# Designing a nanobody against a Dysgonomonas cupin protein

The target is a cupin domain-containing protein from an unclassified Dysgonomonas.

Target sequence: MFYKSTDNVTPHKHLNEQSGYVISGKYKLISGEKEYFLSEGDTYSIPANTEHSLQIIKAGEVVDVLSPIRQDYL

Starting nanobody, numbered sequentially along the chain: QVQLQESGGGLVQAGGSLRLSCTYSGQISSIAAYGWFRQAPGKERETVATIITRVDLPQYADAVKGRFTISRDNAKDTVYLEMNSLKPEDTAVYYCASITGYRIFNAKYNWGQGTQVTVSS

Modelled complex:
Amino acid sequence: MFYKSTDNVTPHKHLNEQSGYVISGKYKLISGEKEYFLSEGDTYSIPANTEHSLQIIKAGEVVDVLSPIRQDYL
Amino acid sequence: QVQLQESGGGLVQAGGSLRLSCTYSGQISSIAAYGWFRQAPGKERETVATIITRVDLPQYADAVKGRFTISRDNAKDTVYLEMNSLKPEDTAVYYCASITGYRIFNAKYNWGQGTQVTVSS
């Protein structure tokens, strides 16, 4: 998946924990009250029930996985 | 379309080991990750381990870190889950999946049929 710099993810949370890997691009992840700058090759994790948002600094691609899996992914 | 076939499940005593295999075929060039997932009766399917195809980078659920190892053999188009120090709470149907990302938080999964792992006390 390829994202433009204007495709920010607004703050939200879910019961699922989430892990990801940055294939390309640059991003600012806010998770809880902490701020992380992510670039190619970085991993990230977001604990369950933790408000998070993502600002796209440079468009690119990520892959992430939620646990438990959302029912609509089955 | 990606086809996935799991094998290697079975009955094992607590503290024992099993190795699961998942062969994949079809349109695999767009796959960002493969993963192992599990579902116990009455529970939601949960992530066990994933492996990023570009760099073979593994990621693990906290419950299995240090006990399970995911790996990939590209020559055999196979993803493995090596499970050691098994506990009764590891009992579940284990599924292999291929993962393509459409957007952050919205990955698309293609699932295998599952293989049963039962760990007795």

Every structure and every change in binding here is computed, not measured.

## Mutant 1

What happens to predicted binding if we go with Tyr102→Asp and Arg103→Pro in the binder's CDR3? It gets weaker. Neither this mutant nor the starting design has a reliable position on the target, so contacts cannot tell us why. The start remains the running best.

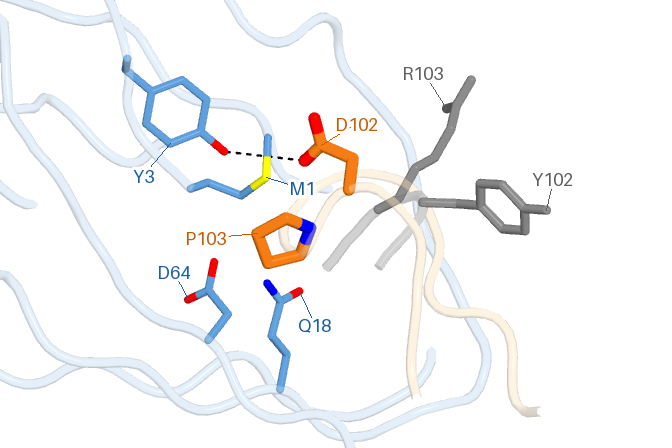
Tyr102→Asp and Arg103→Pro with target Met1, Tyr3, Gln18 and Asp64; in close-ups, old side chains are gray, new ones orange and target residues blue. Only one of the repeated predictions is pictured each time, with dashes for its possible hydrogen bonds; only those that persist from model to model count as bonds in the text.

## Mutant 2

Might the mutant with Gly101→Asp and Tyr102→Trp be expected to bind more poorly? Yes, poorer binding is expected. These substitutions add charge and bulk to CDR3, but the placement stays uncertain and offers no explanation. We keep the start.

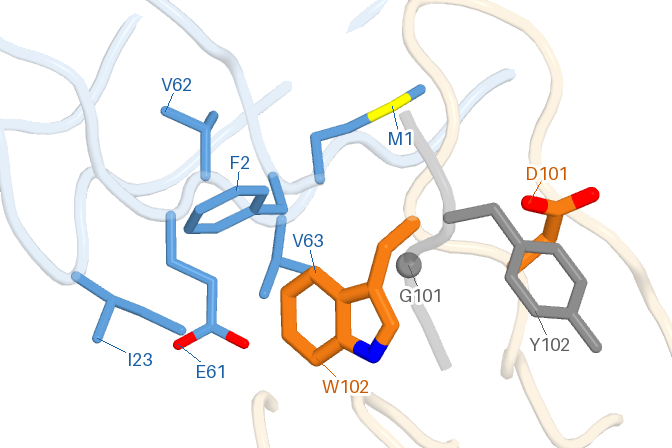
Gly101→Asp and Tyr102→Trp with target Ile23, Glu61, Val62 and Val63.

## Mutant 3

Which direction does predicted binding move with Tyr102→Asp and Ala107→Ser? Sharply upward. A well-defined complex now appears. Binder Asp102 forms a backbone-to-backbone hydrogen bond with target Val62, while binder Ser107 rests against target Asp64 and hydrogen-bonds to its backbone.

Both partners lie in one strand, so CDR3 seems to fasten along it, helped by a small hydroxyl side chain that can reach the main chain. Neither substitution is tested alone, and the pair enters the running best together.

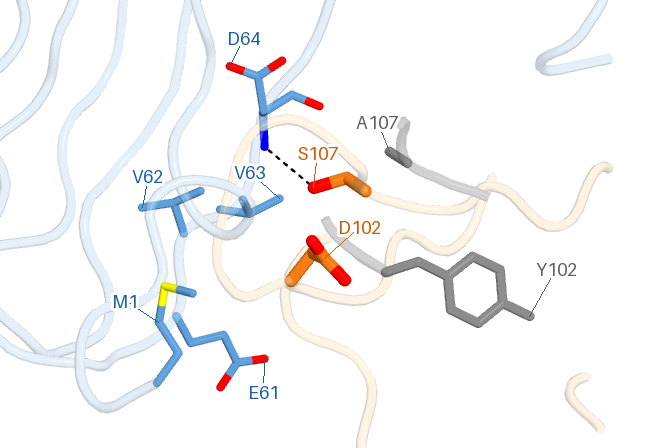
Tyr102→Asp and Ala107→Ser with target Glu61, Val62, Val63 and Asp64.

## Mutant 4

If Ile52→Ser and Tyr109→His went into the binder, would the modelled complex be more or less stable? Much less stable. In the running best, CDR2's Ile52 lies against target Tyr21, and CDR3's Tyr109 touches target Ile69 and Tyr73 while hydrogen-bonding to the Asp64 backbone. The mutant has no dependable placement, perhaps because both replacements are smaller and more polar.

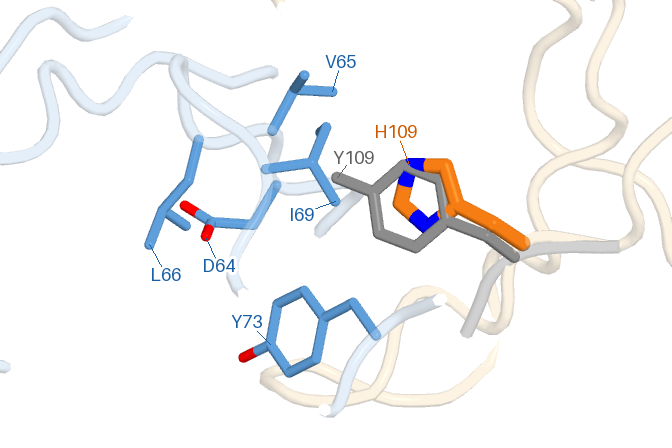
Tyr109→His with target Asp64, Ile69 and Tyr73.

## Mutant 5

Do Ala32→Leu and Ser107→Arg reduce predicted binding? Yes, greatly. Binder Ala32, in CDR1, sits against target Val63, and binder Ser107 against target Asp64. Arginine might look like a natural partner for that aspartate, but serine's bond is to the backbone. With no clear complex left, crowding at either site is one possible cause.

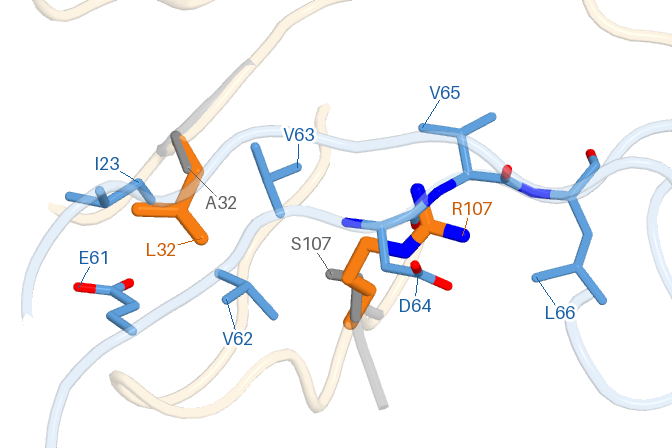
Ala32→Leu and Ser107→Arg with target Val63 and Asp64.

## Mutant 6

What should happen to binding with Ile52→Leu, Gln59→Tyr, Phe105→Leu and Tyr109→Phe? It is predicted to get much weaker, and the binding arrangement becomes uncertain.

Binder Phe105 normally nestles among target Val9, Gln18, Tyr44, Ile46, His52, Leu54 and Asp64, a pocket that leucine may fill less well. Phenylalanine at binder position 109 lacks the hydroxyl that bonds to the target's backbone. The CDR2 changes also lie at the interface, so we cannot single out a cause.

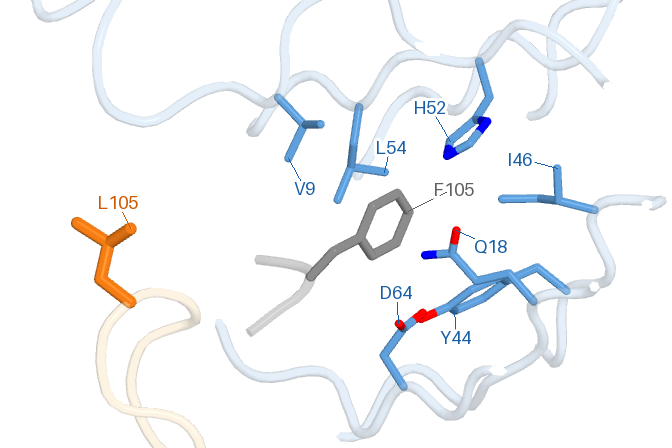
Phe105→Leu with target Val9, Tyr44, His52 and Leu54.

## Mutant 7

Might we expect poorer binding from Ile104→Phe and Tyr109→Trp? Yes, far poorer. Binder Ile104 fits against the aliphatic side chains of target Val9, Leu54 and Ile56. Both replacements are bulkier, and tryptophan also removes tyrosine's hydroxyl. No convincing complex emerges, which suggests that being hydrophobic is not enough without a matching shape.

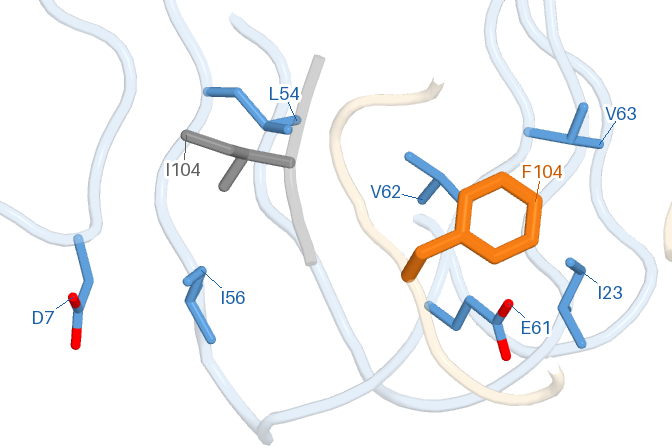
Ile104→Phe with target Ile23, Leu54, Ile56 and Val62.

## Mutant 8

Which way does computed binding move with Asp102→Pro, Phe105→Leu, Ser107→Met and Tyr109→Asn? Steeply downward, with no reliable placement. Proline has no backbone NH, which could disrupt the pairing with target Val62. Meanwhile the binder loses its ring in the pocket and the hydroxyls that reach the target's Asp64 backbone. Any of these could matter.

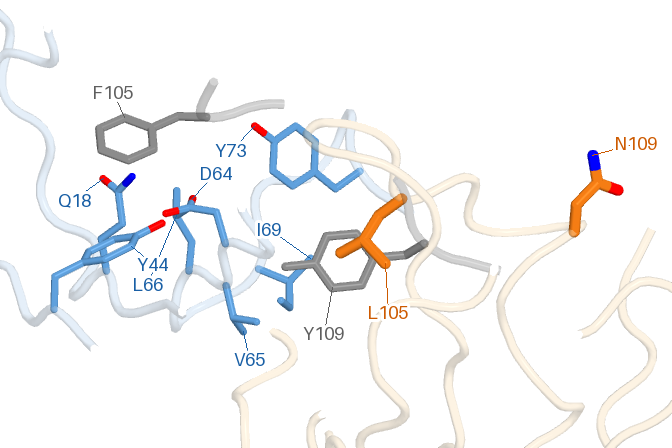
Phe105→Leu and Tyr109→Asn with target Tyr44, Asp64, Ile69 and Tyr73.

## Mutant 9

With Gly101→Ala and Arg103→Pro in the binder, would the complex be more or less stable? More stable, by prediction. Binder Gly101 only grazes the target, whereas alanine's methyl group settles against target Glu61. Pro103 gives up arginine's salt bridge to target Asp7 but keeps the backbone hydrogen bond to target Tyr27. Elsewhere, binder Ile52 gains contact with target Val63 as binder Ala32 and Ile99 ease away, and binder Phe105 leaves target Ile46.

Both substitutions restrict the backbone and may help hold the loop in shape. Pro103 was also in the weaker mutant 1, so its value may depend on its neighbors. Both join the running best.

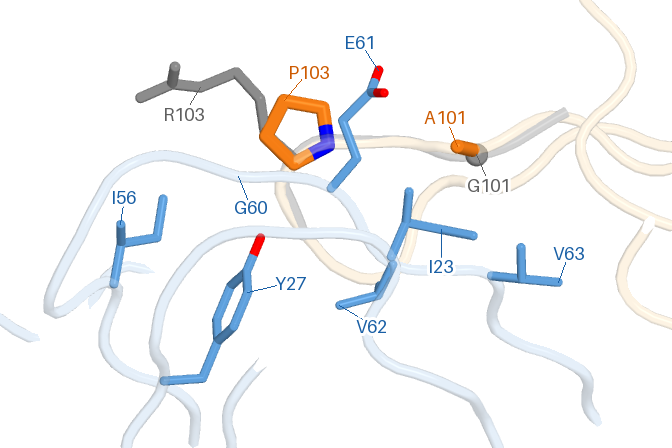
Gly101→Ala and Arg103→Pro with target Tyr27, Ile56 and Glu61.

## Mutant 10

Do Thr50→Tyr, Asp102→Gln, Ser107→Ile and Tyr109→Lys reduce modelled binding? Yes, by a wide margin, leaving the placement in doubt. Binder Thr50 only brushes target Val65, yet a tyrosine may not fit there. Isoleucine cannot make serine's side-chain hydrogen bond, and lysine brings charge to where a ring meets target Ile69 and Tyr73.

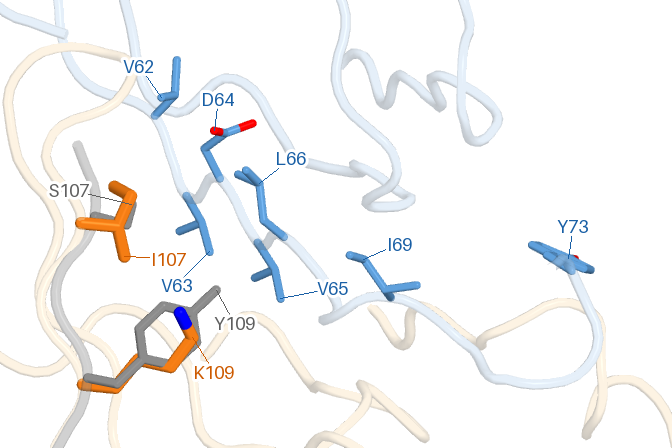
Ser107→Ile and Tyr109→Lys with target Asp64, Ile69 and Tyr73.

## Mutant 11

What happens to predicted binding if we choose Asp102→Thr and Phe105→Leu? It weakens. Binder Thr102 keeps the backbone bond to target Val62 and also presses against it, so that bond does not require aspartate. Binder Leu105 stays in the pocket but no longer reaches target Gln18.

Binder Asn106 and Ser107 gain hydrogen bonds to target Asp64, but binder Tyr109 loses its own, and binder Ile104 slips off target Leu54. A looser fit in the pocket may outweigh the gains.

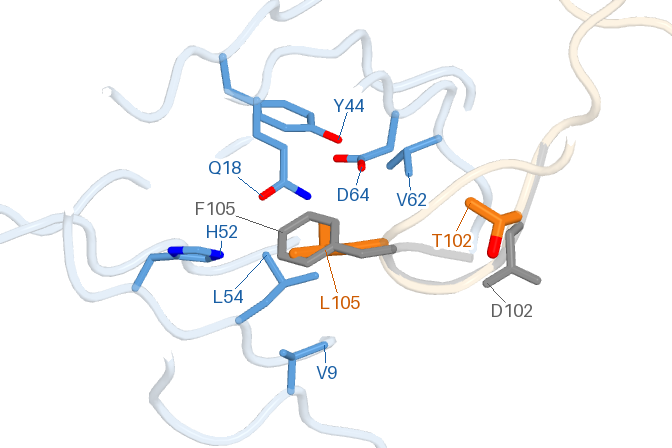
Asp102→Thr and Phe105→Leu with target Gln18, Tyr44, Leu54 and Val62.

## Mutant 12

Might the Ile104→Met and Phe105→Thr mutant be expected to bind more poorly? Yes, much more poorly. Binder Met104 merely skims target Val9 and Leu54, Thr105 makes no lasting contact, and Pro103 loses its bond to target Tyr27. New contact between binder Thr50 and target Val65 does not compensate. Leaving the pocket largely empty is the likely cost.

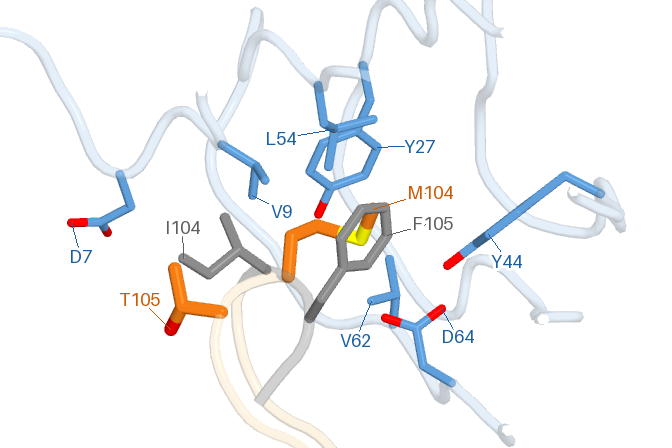
Ile104→Met and Phe105→Thr with target Val9, Tyr27, Tyr44 and Leu54.

## Mutant 13

Which direction does predicted binding take with Asp102→Ser and Phe105→Leu? Far downward. Binder Ser102 preserves the backbone bond to target Val62. Binder Leu105, however, keeps target Asp64 while trading the rest of the pocket for target Tyr3 and Tyr73. This differs from mutant 11 only at position 102, so that side chain may influence how the loop sits.

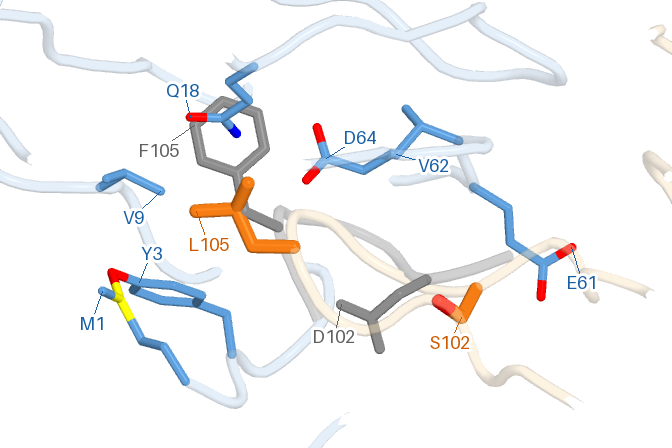
Asp102→Ser and Phe105→Leu with target Tyr3, Val62 and Asp64.

## Mutant 14

If Leu57→Tyr, Pro103→Leu, Ser107→Thr and Tyr109→Ile went in, would the computed complex be more or less stable? Far less stable, with no settled arrangement. The substitutions enlarge the binder residue touching target Tyr21, free the backbone at 103 and remove the ring and hydroxyl at 109. Threonine keeps a hydroxyl at 107, but in this company we cannot judge it.

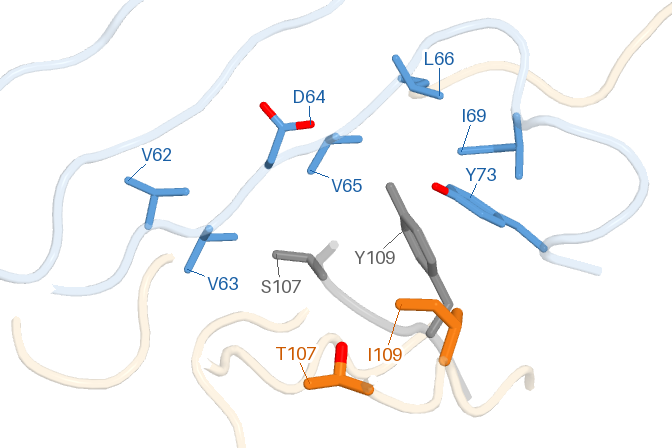
Ser107→Thr and Tyr109→Ile with target Asp64, Ile69 and Tyr73.

## Mutant 15

Do Ile28→Thr, Ala32→Pro, Thr53→Val and Arg54→Lys reduce predicted binding? No, they increase it. Binder Pro32 sits firmly against target Val63, which alanine only brushes in the running best. Binder Lys54 forms a salt bridge with target Glu40, whereas arginine just grazes target Ile23. Binder positions 28 and 53 make no sustained contact before or after.

Binder Val55 also gains target Tyr21, and binder Ile99 gains target Val63 and Val65, although binder Tyr109 loses its bond to target Asp64. Closer hydrophobic contact and the new charge pair plausibly explain the gain, and all these substitutions pass into the running best as a group.

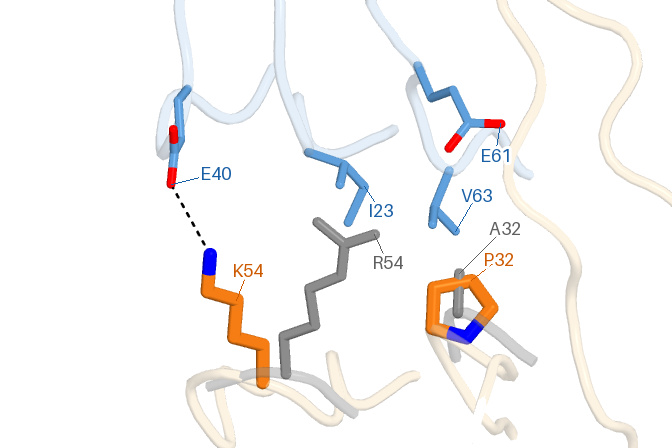
Ala32→Pro and Arg54→Lys with target Ile23, Glu40 and Val63.

## Mutant 16

What happens to modelled binding with Ala33→Val and Ser107→Val? It gets much weaker, and the placement turns uncertain. Binder Ala33 already touches target Val63 and may have no room for a branch. Valine at 107 also lacks the hydroxyl that bonds to the target's Asp64 backbone.

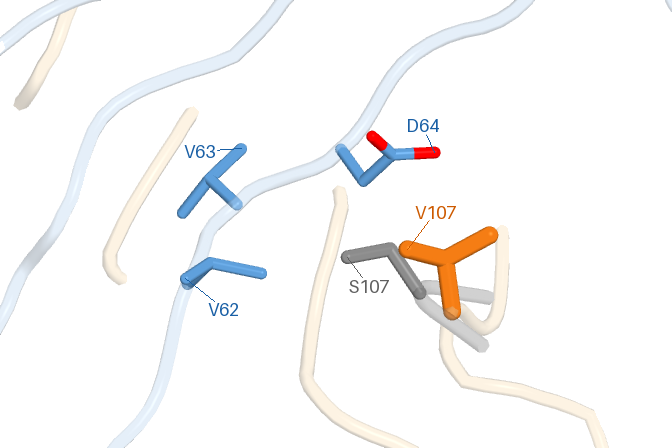
Ser107→Val with target Val62, Val63 and Asp64.

## Mutant 17

Might Gln59→Phe and Phe105→His be expected to give poorer binding? Yes, far poorer, with no trustworthy complex. Binder Gln59 lightly touches the target around Ser19 and Thr43, where a ring could intrude. Histidine keeps a ring at 105, but a smaller, more polar one that may suit target Val9 and Leu54 badly.

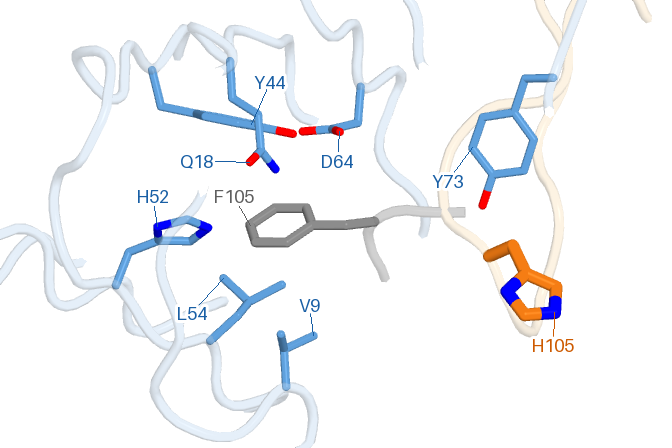
Phe105→His with target Val9, Tyr44, His52 and Leu54.

## Mutant 18

Where does predicted binding move with Thr50→Pro, Gln59→Lys, Thr100→Gly and Ser107→Asn? A long way down. Binder Asn107 reproduces serine's contacts with target Asp64, and Pro50 moves onto target Val65. Binder Lys59 stays peripheral, while Gly100 loses threonine's light touch on target Val62 and Val63.

The main losses lie elsewhere: binder Arg45 leaves target Ile69, binder Ile99 leaves target Val65, and binder Tyr109 loses a hydrogen bond to the target's Leu66 backbone. Proline and glycine may have reshaped the binder's backbone.

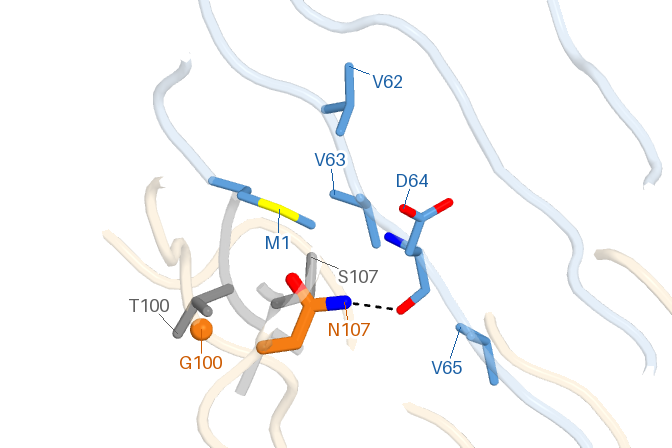
Thr100→Gly and Ser107→Asn with target Val62, Val63, Asp64 and Val65.

## Mutant 19

If Ile52→Leu and Leu57→Tyr went into CDR2, would we predict a more or less stable complex? A much less stable one. Both original residues rest on target Tyr21, and Ile52 also meets target Val63. The mutant has no clear placement even though CDR3 is untouched, suggesting that this patch is sensitive to side-chain shape.

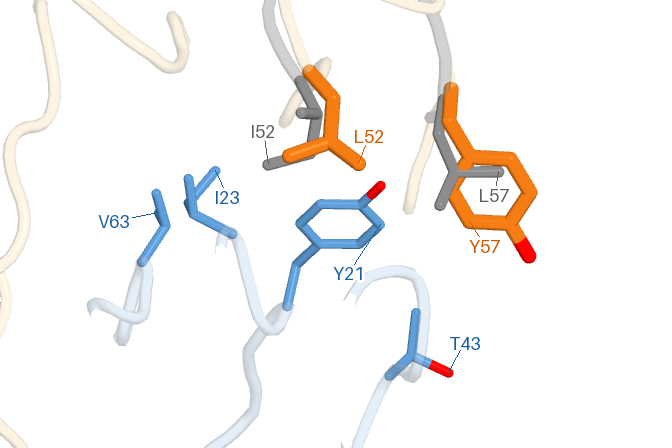
Ile52→Leu and Leu57→Tyr with target Tyr21, Ile23, Thr43 and Val63.

## What this target wants from a binder

The overall best is mutant 15, which carries the substitutions of mutants 3 and 9 as well as its own. It has a well-defined modelled interface and is predicted to bind far better than the start.

Its sequence: QVQLQESGGGLVQAGGSLRLSCTYSGQTSSIPAYGWFRQAPGKERETVATIIVKVDLPQYADAVKGRFTISRDNAKDTVYLEMNSLKPEDTAVYYCASITADPIFNSKYNWGQGTQVTVSS

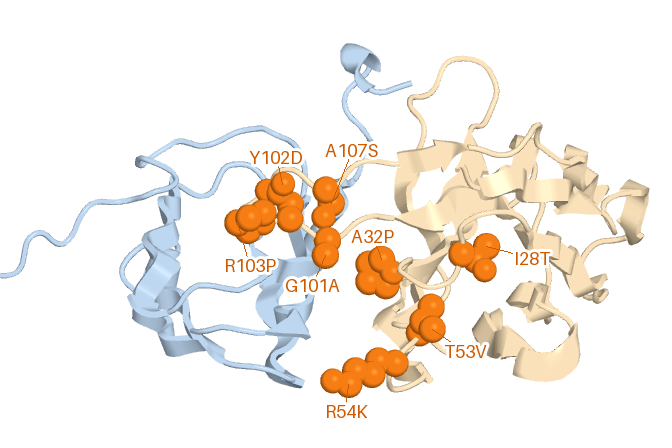
The whole final complex, with the target pale blue, the binder pale orange and side chains that differ from the start as orange spheres.

The predictions favor a CDR3 that follows the target's strand from Glu61 to Leu66. On the binder, that means a small Ala101, backbone hydrogen bonds from Asp102 and Pro103, a small polar Ser107, and Tyr109 with both ring and hydroxyl. Binder Ile104 and Phe105 supply a branched side chain and a nonpolar ring for the pocket around target Val9, Tyr44 and Leu54.

Around this core, they favor close hydrophobic fits: binder Pro32, Ala33 and Ile99 on target Val63, and binder Ile52, Val55 and Leu57 on target Tyr21. Binder Lys54 adds a positive charge opposite target Glu40. The framework contributes too, with binder Phe37, Arg45, Thr47 and Trp111 covering the target between Val65 and Leu74.

They disfavor smaller or more polar residues at binder position 105, bulky or nonpolar ones at 107, replacing Tyr109, and reshaping the side chains on target Tyr21. Because the substitutions always come in groups, these are inferred preferences, and whether any design really binds remains unknown.